We begin with a minibinder of 75 residues, which lays its first and third helices against the strands and loops of its target, Immunity protein 8 from Gammaproteobacteria. Every structure and outcome here is a computational prediction, and none comes from an experiment.

Here is the target: MNIELLGISSDQLEPSDSGYPEDFENFDVLIELDLCFENHQADSVFFEFYVASPNAVSCRPINCFSPPTLVIEEFDWNVIKNRVAKLLVHANGSNSWTDVATKLSGQIRPVNLSCFPW

And here is the starting design: SALAKREKWLSQFVKIKGEYRKELVDQGKMAEAEFEAISEAAYDALEAAVDGGASEATLQKMLHEYRRRLRRYLR

The predicted pose of the binder on its target:
């Protein structure tokens, strides 16, 4: 089944789906993806990843595992959306959310909730 | 048709609401009164948008925002 992107947003931005950080060149923003299998829009699940500038990544705590992160020089929704679209193509043909999460591991991660149909 | 579009979008909302009631209200993560108030406001907004001829992209965004608002209670 093909993956559809139902929405992309961040609670750190206002508006959540079109806002920009105060510093376009120094940011570390959590992005949430609302995904469904095609024609299953009521059965969506959320995935997440960070979008961060190189300087913000370098300032992250040492001795910690890094979360999934897209590193870009300047915050730009078009760049982010284009990279997400290309990424989701790699999960097409999946038959379960476990399969999607496995195929996209390291790039994005599921928002782990008891309601997820793993 | 306008009737078919209305039925499609409102039925999707009802399904989403039912799934989130299971995970929020039935699991004690959210008071039923608060869940119903948020859901009623979102349903009324969606219904008005569908009846007002809103684009499918707009309706999809409204469903996304409803899900996102409810997910805050799961965190």

Helix 3 presents a row of basic side chains to an acidic surface. The binder's Lys61, Arg67 and Arg71 pair with the target's Asp17, Asp34 and Glu32, respectively. Its Arg68, Arg72 and Arg75 gather around the target's Asp11, and its His64 rests against the target's Phe46. Helix 1 runs past the target's Ala42 and Asp43 and on to Cys115. We compare each mutant with the best design so far, which we call the baseline.

The binder with E19N is predicted to be a stronger hit than the baseline. Glu19, on helix 1, holds its negative charge close to the target's Asp43. Asparagine is neutral, and it hydrogen bonds both to that aspartate and to the backbone of the target's Ala42. The change probably trades repulsion for attraction, and we carry it forward.

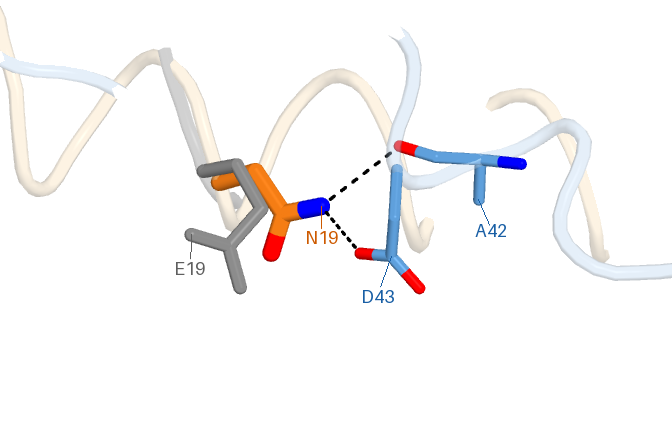
E19N beside the target's Ala42 and Asp43, with the old side chain in gray, the new one in orange and target residues in blue. The close-ups each come from a single predicted structure, whose polar contacts are dashed; the text counts only contacts that most of the models share.

The R71V form of the binder is modelled to grip the target more tightly. Arg71, on helix 3, forms a salt bridge with the target's Glu32 and leans on its Phe46 and Val111. Valine stays against the target's Phe46 and meets its Asn112, while the binder's Arg75 engages Glu32 and Val111. It may be that one arginine is enough there, leaving a compact hydrophobic group to sit against the ring. Val71 joins the baseline.

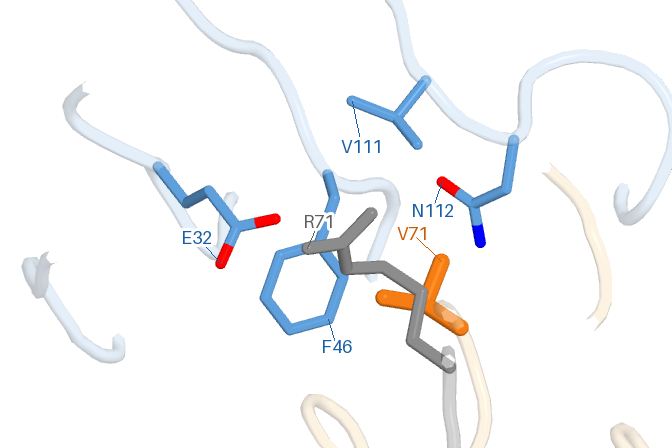
R71V with the target's Glu32, Phe46, Val111 and Asn112.

With Q12A included, the binder is expected to underperform the baseline. Gln12, on helix 1, only grazes the target's Gln41 and Ala42, and alanine grazes Ala42 alone. Over on helix 3, Arg67 loses its packing against the target's Asp34, and Arg68 loses contacts with the target's Ser9 and Glu32. The faint contacts at position 12 do not readily explain this. We keep glutamine.

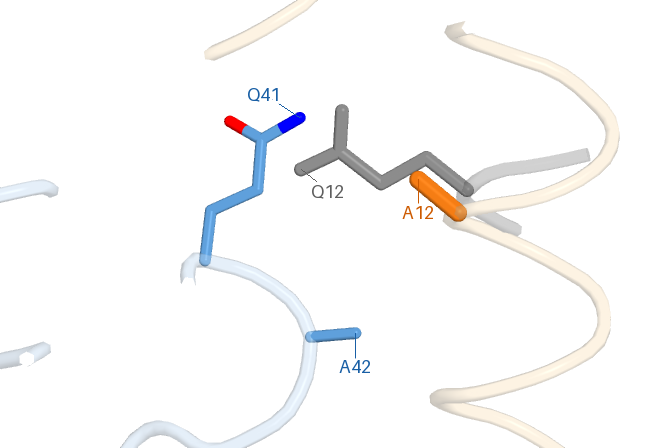
Q12A next to the target's Gln41 and Ala42.

Now we evaluate H64I, and the result is a looser binder in the prediction. His64, on helix 3, fits against the target's Gly7, Asp34 and Phe46 and hydrogen bonds to its Ser9 and Asp34. Isoleucine touches only the target's Leu6, and the binder's Arg67 again loses its packing against Asp34. The site appears to suit a flat, polar ring that can pack and hydrogen bond at once, so histidine stays.

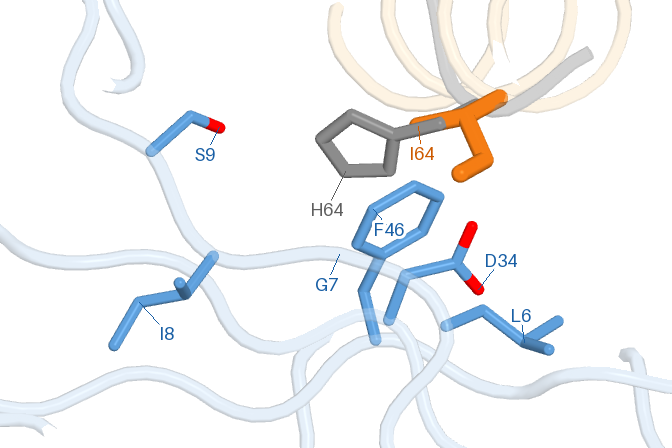
H64I among the target's Leu6, Gly7, Ser9, Asp34 and Phe46.

Swap in N19K and R75F together, and the computed binding ends up far weaker. On helix 1, Lys19 exchanges asparagine's two hydrogen bonds for one to the backbone of the target's Ser44. At the binder's tail, Phe75 lies against the target's Val111 and Asn112 but cannot replace arginine's salt bridges to its Glu32 and Glu48. The binder's Glu23 also comes away from the target's Cys115. Either change could be costly, and we keep neither.

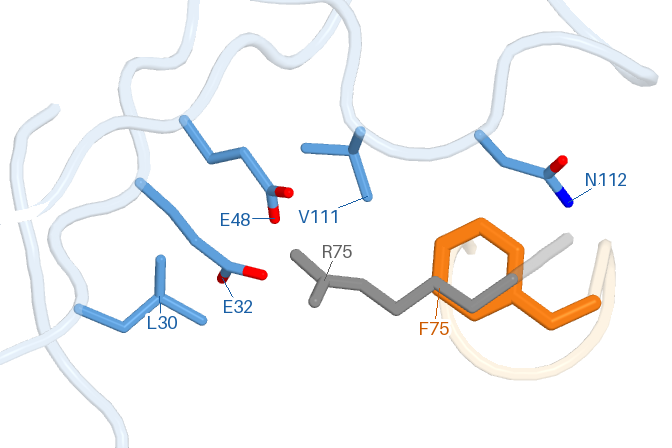
R75F with the target's Glu32, Glu48, Val111 and Asn112.

Pairing E65N with R75Y seems to diminish predicted affinity. Glu65, on helix 3, hydrogen bonds to the target's Ser16, whereas asparagine finds no lasting partner. Tyr75 rests on the target's Val111 and bonds to its backbone, but both salt bridges are gone again, as is the contact between the binder's Glu23 and the target's Cys115. This suggests that position 75 needs its charge, although neither aromatic residue is tested alone. The baseline stands.

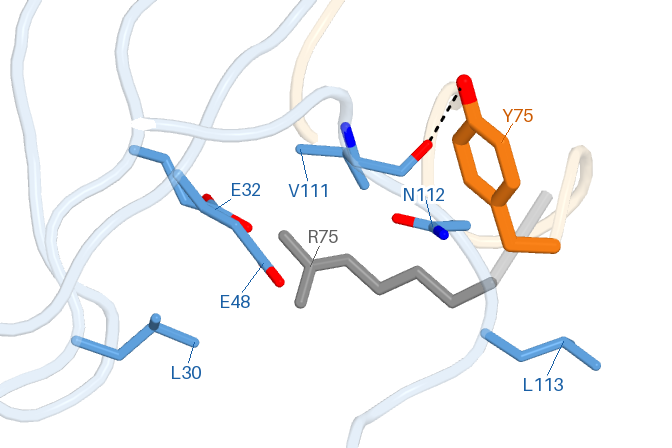
R75Y with the target's Glu32, Glu48 and Val111 through Leu113.

The mutant with E23M comes out as a stronger predicted hit than the baseline. Glu23, on helix 1, touches just the target's Cys115. Methionine settles against the target's Phe116, Pro117 and Trp118, a nonpolar patch that plausibly prefers a flexible, uncharged side chain. The binder's Asn19 now reaches Trp118 too, and its Leu74 exchanges packing against the target's Asn112 for a backbone hydrogen bond there and contact with Phe116. The binder's Arg68 loses a salt bridge to the target's Glu32, but the balance is favorable and we adopt Met23.

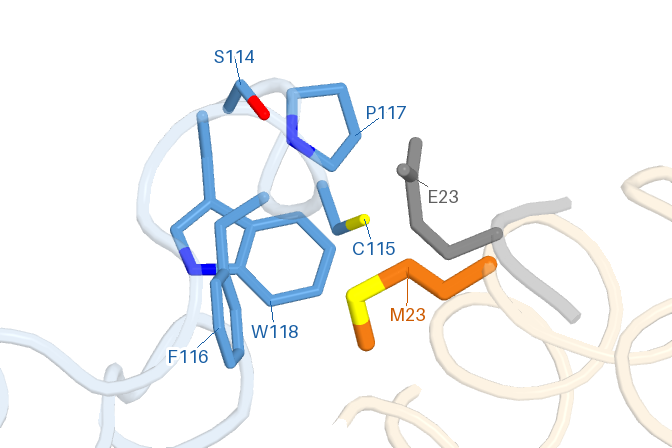
E23M alongside the target's Ser114 through Trp118.

The R67Y form is predicted to grip the target far less tightly. Arg67, on helix 3, pairs with the target's Asp34, hydrogen bonds to its Ser44 and lies against its Phe46. With tyrosine, the binder cannot be placed reliably, so we have no new contacts to read. A rigid, neutral ring presumably stands in poorly for a flexible cation, and we set it aside.

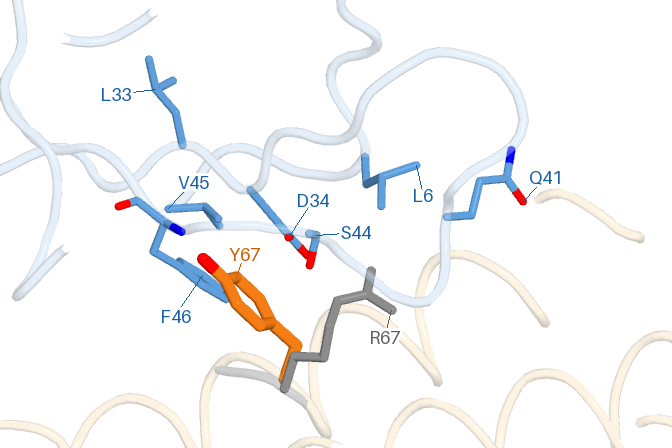
R67Y, laid onto the earlier design's pose, near the target's Asp34, Ser44 and Phe46.

As long as it carries K61Y, the binder is expected to fall short of the baseline. Lys61, on helix 3, makes a salt bridge with the target's Asp17. Tyrosine rests against that aspartate and hydrogen bonds to the neighboring Ser16, which apparently does not make up for the lost charge pair. Lysine remains.

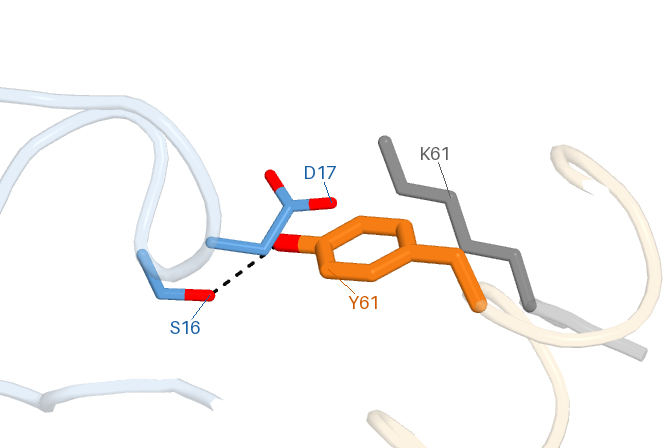
K61Y beside the target's Ser16 and Asp17.

Next under evaluation are K29E and H64S, which together give a looser binder in the model. Lys29, in a binder loop, only brushes the target's Cys115, and glutamate makes no stable contact. Ser64 keeps a hydrogen bond to the target's Asp34 but gives up histidine's packing and its bond to the target's Ser9. The binder's Arg68 does regain its bridge to the target's Glu32. Given the isoleucine result, losing histidine is the likelier cause, though we cannot separate the two changes. Both are dropped.

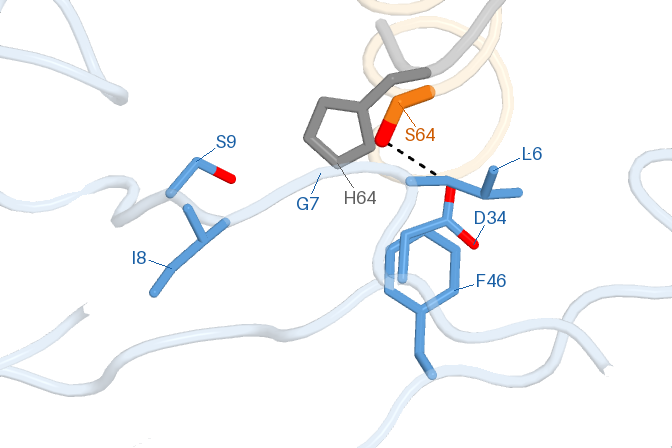
H64S among the target's Gly7, Ser9, Asp34 and Phe46.

Put in Q12L and R67K, and we end up with a stronger predicted binder. In the current baseline, Gln12 hydrogen bonds to the target's Gln41. Leucine instead nestles against Gln41 and Ala42, while the binder's Gln60 picks up a hydrogen bond to Gln41. Lys67 reproduces arginine's contacts with the target's Asp34, Ser44 and Phe46. The new packing may help, but the credit belongs to the pair, and both enter the baseline.

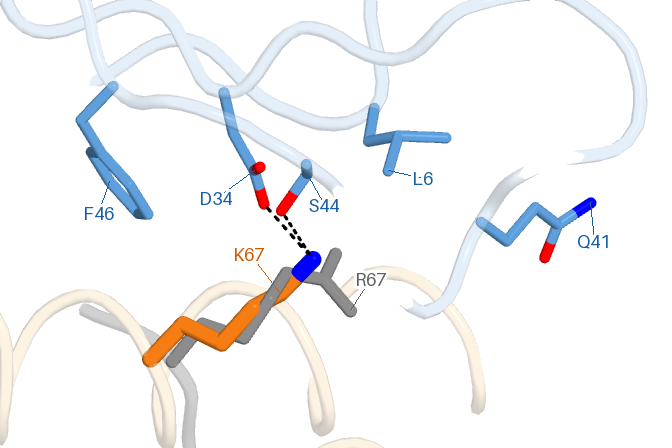
R67K with the target's Asp34, Gln41, Ser44 and Phe46.

K15Q together with D44N seems to leave computed affinity about where it is. On helix 1, Gln15 leans on the target's Ala42 just as lysine does. The binder's position 44, on helix 2, has no persistent contact with the target as either residue. Unchanged contacts fit an unchanged outcome, and we leave the baseline alone.

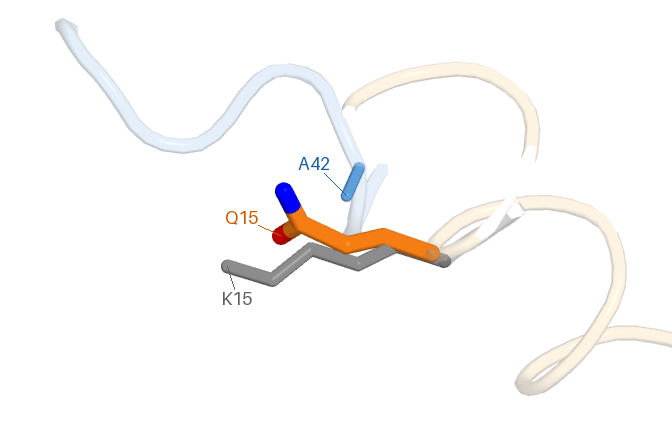
K15Q next to the target's Ala42.

The binder with L12R and L74F is a weaker hit than the baseline, by prediction. Arg12 still lies against the target's Gln41 and Ala42. On helix 3, Phe74 touches the target's Asn112 and Cys115, but lacks leucine's backbone hydrogen bond to Asn112 and its contact with Phe116. The binder's Val71 gains the target's Val111, while its Met23 loses the target's Trp118 and its Gln60 loses the bond to Gln41. The larger side chains may unsettle their neighbors, and neither is kept.

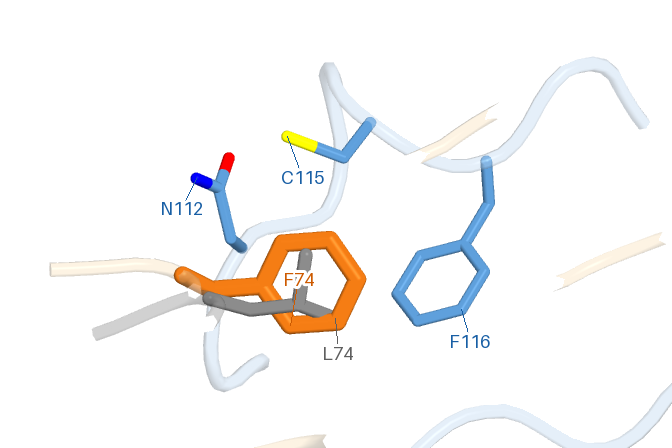
L74F with the target's Asn112, Cys115 and Phe116.

The L12A form holds the target less tightly in the model. Leucine covers the target's Gln41 and Ala42, whereas alanine keeps no regular contact with either. Alanine has now lost to both glutamine and leucine at this position, which suggests that reach matters. We stay with Leu12.

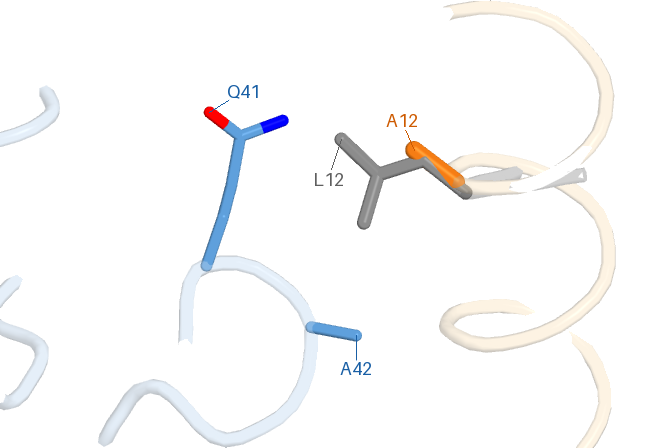
L12A beside the target's Gln41 and Ala42.

With K67W in place, the binder is expected to trail the baseline by a wide margin. Lysine engages the target's Asp34, Ser44 and Phe46, while the tryptophan mutant yields no trustworthy arrangement on the target. As with tyrosine, added bulk and lost charge are the likely trouble, and we discard the change.

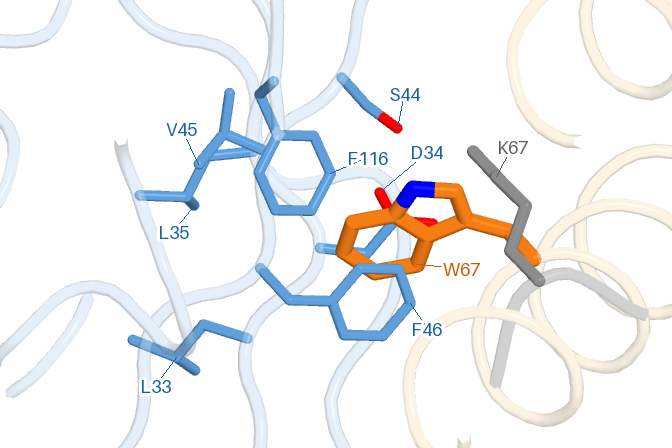
K67W, laid onto the earlier design's pose, near the target's Asp34, Ser44, Phe46 and Phe116.

When we evaluate K67T, the result is a looser predicted binder than the baseline. Threonine still touches the target's Phe46, but it replaces the salt bridge to Asp34 with a hydrogen bond and no longer bonds to the target's Ser44. A small polar residue seems to fit here more easily than a large ring, yet it lacks lysine's length and charge. Lys67 stays.

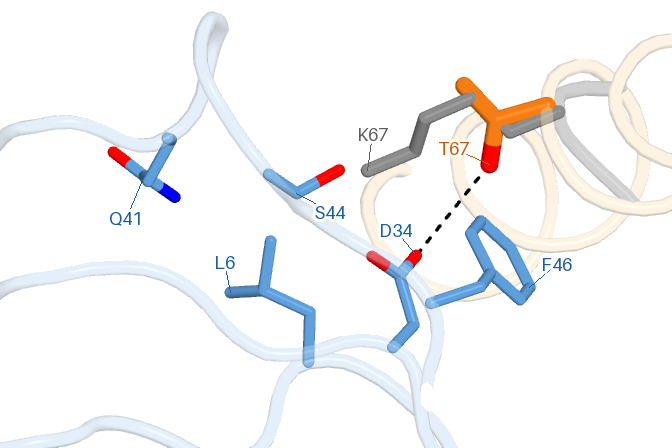
K67T with the target's Asp34, Ser44 and Phe46.

The best design overall therefore carries Q12L, E19N, E23M, R67K and R71V. It is predicted to bind far better than the start, and its interface is modelled with confidence.

Here is its sequence: SALAKREKWLSLFVKIKGNYRKMLVDQGKMAEAEFEAISEAAYDALEAAVDGGASEATLQKMLHEYKRRLVRYLR

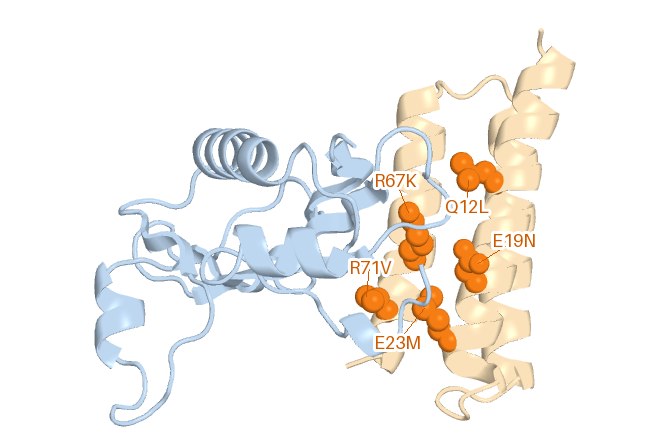
The whole final complex, with the target in pale blue, the binder in pale orange and the side chains that differ from the start as orange spheres.

So what does this target want from a binder? Along helix 3 and the tail, the predictions favor long, positive side chains: Lys61 for the target's Asp17, lysine or arginine at 67 for its Asp34, and probably Arg75 for its Glu32 and Glu48. The binder's Arg68 and Arg72 pair with the target's Asp11, though no mutant tests them. Against the target's Phe46, the predictions favor histidine at binder position 64 and a compact valine over arginine at 71.

On helix 1, they favor a neutral hydrogen bonding residue at 19, facing the target's Asp43, and a side chain at 12 long enough to reach its Gln41 and Ala42. Nonpolar Met23, supported by the binder's Leu74, suits the target's tail from Cys115 to Trp118. What the predictions advise us to avoid is glutamate at binder positions 19 and 23, alanine at 12, giving up His64 or the charges at 61, 67 and probably 75, and especially a bulky aromatic ring at 67.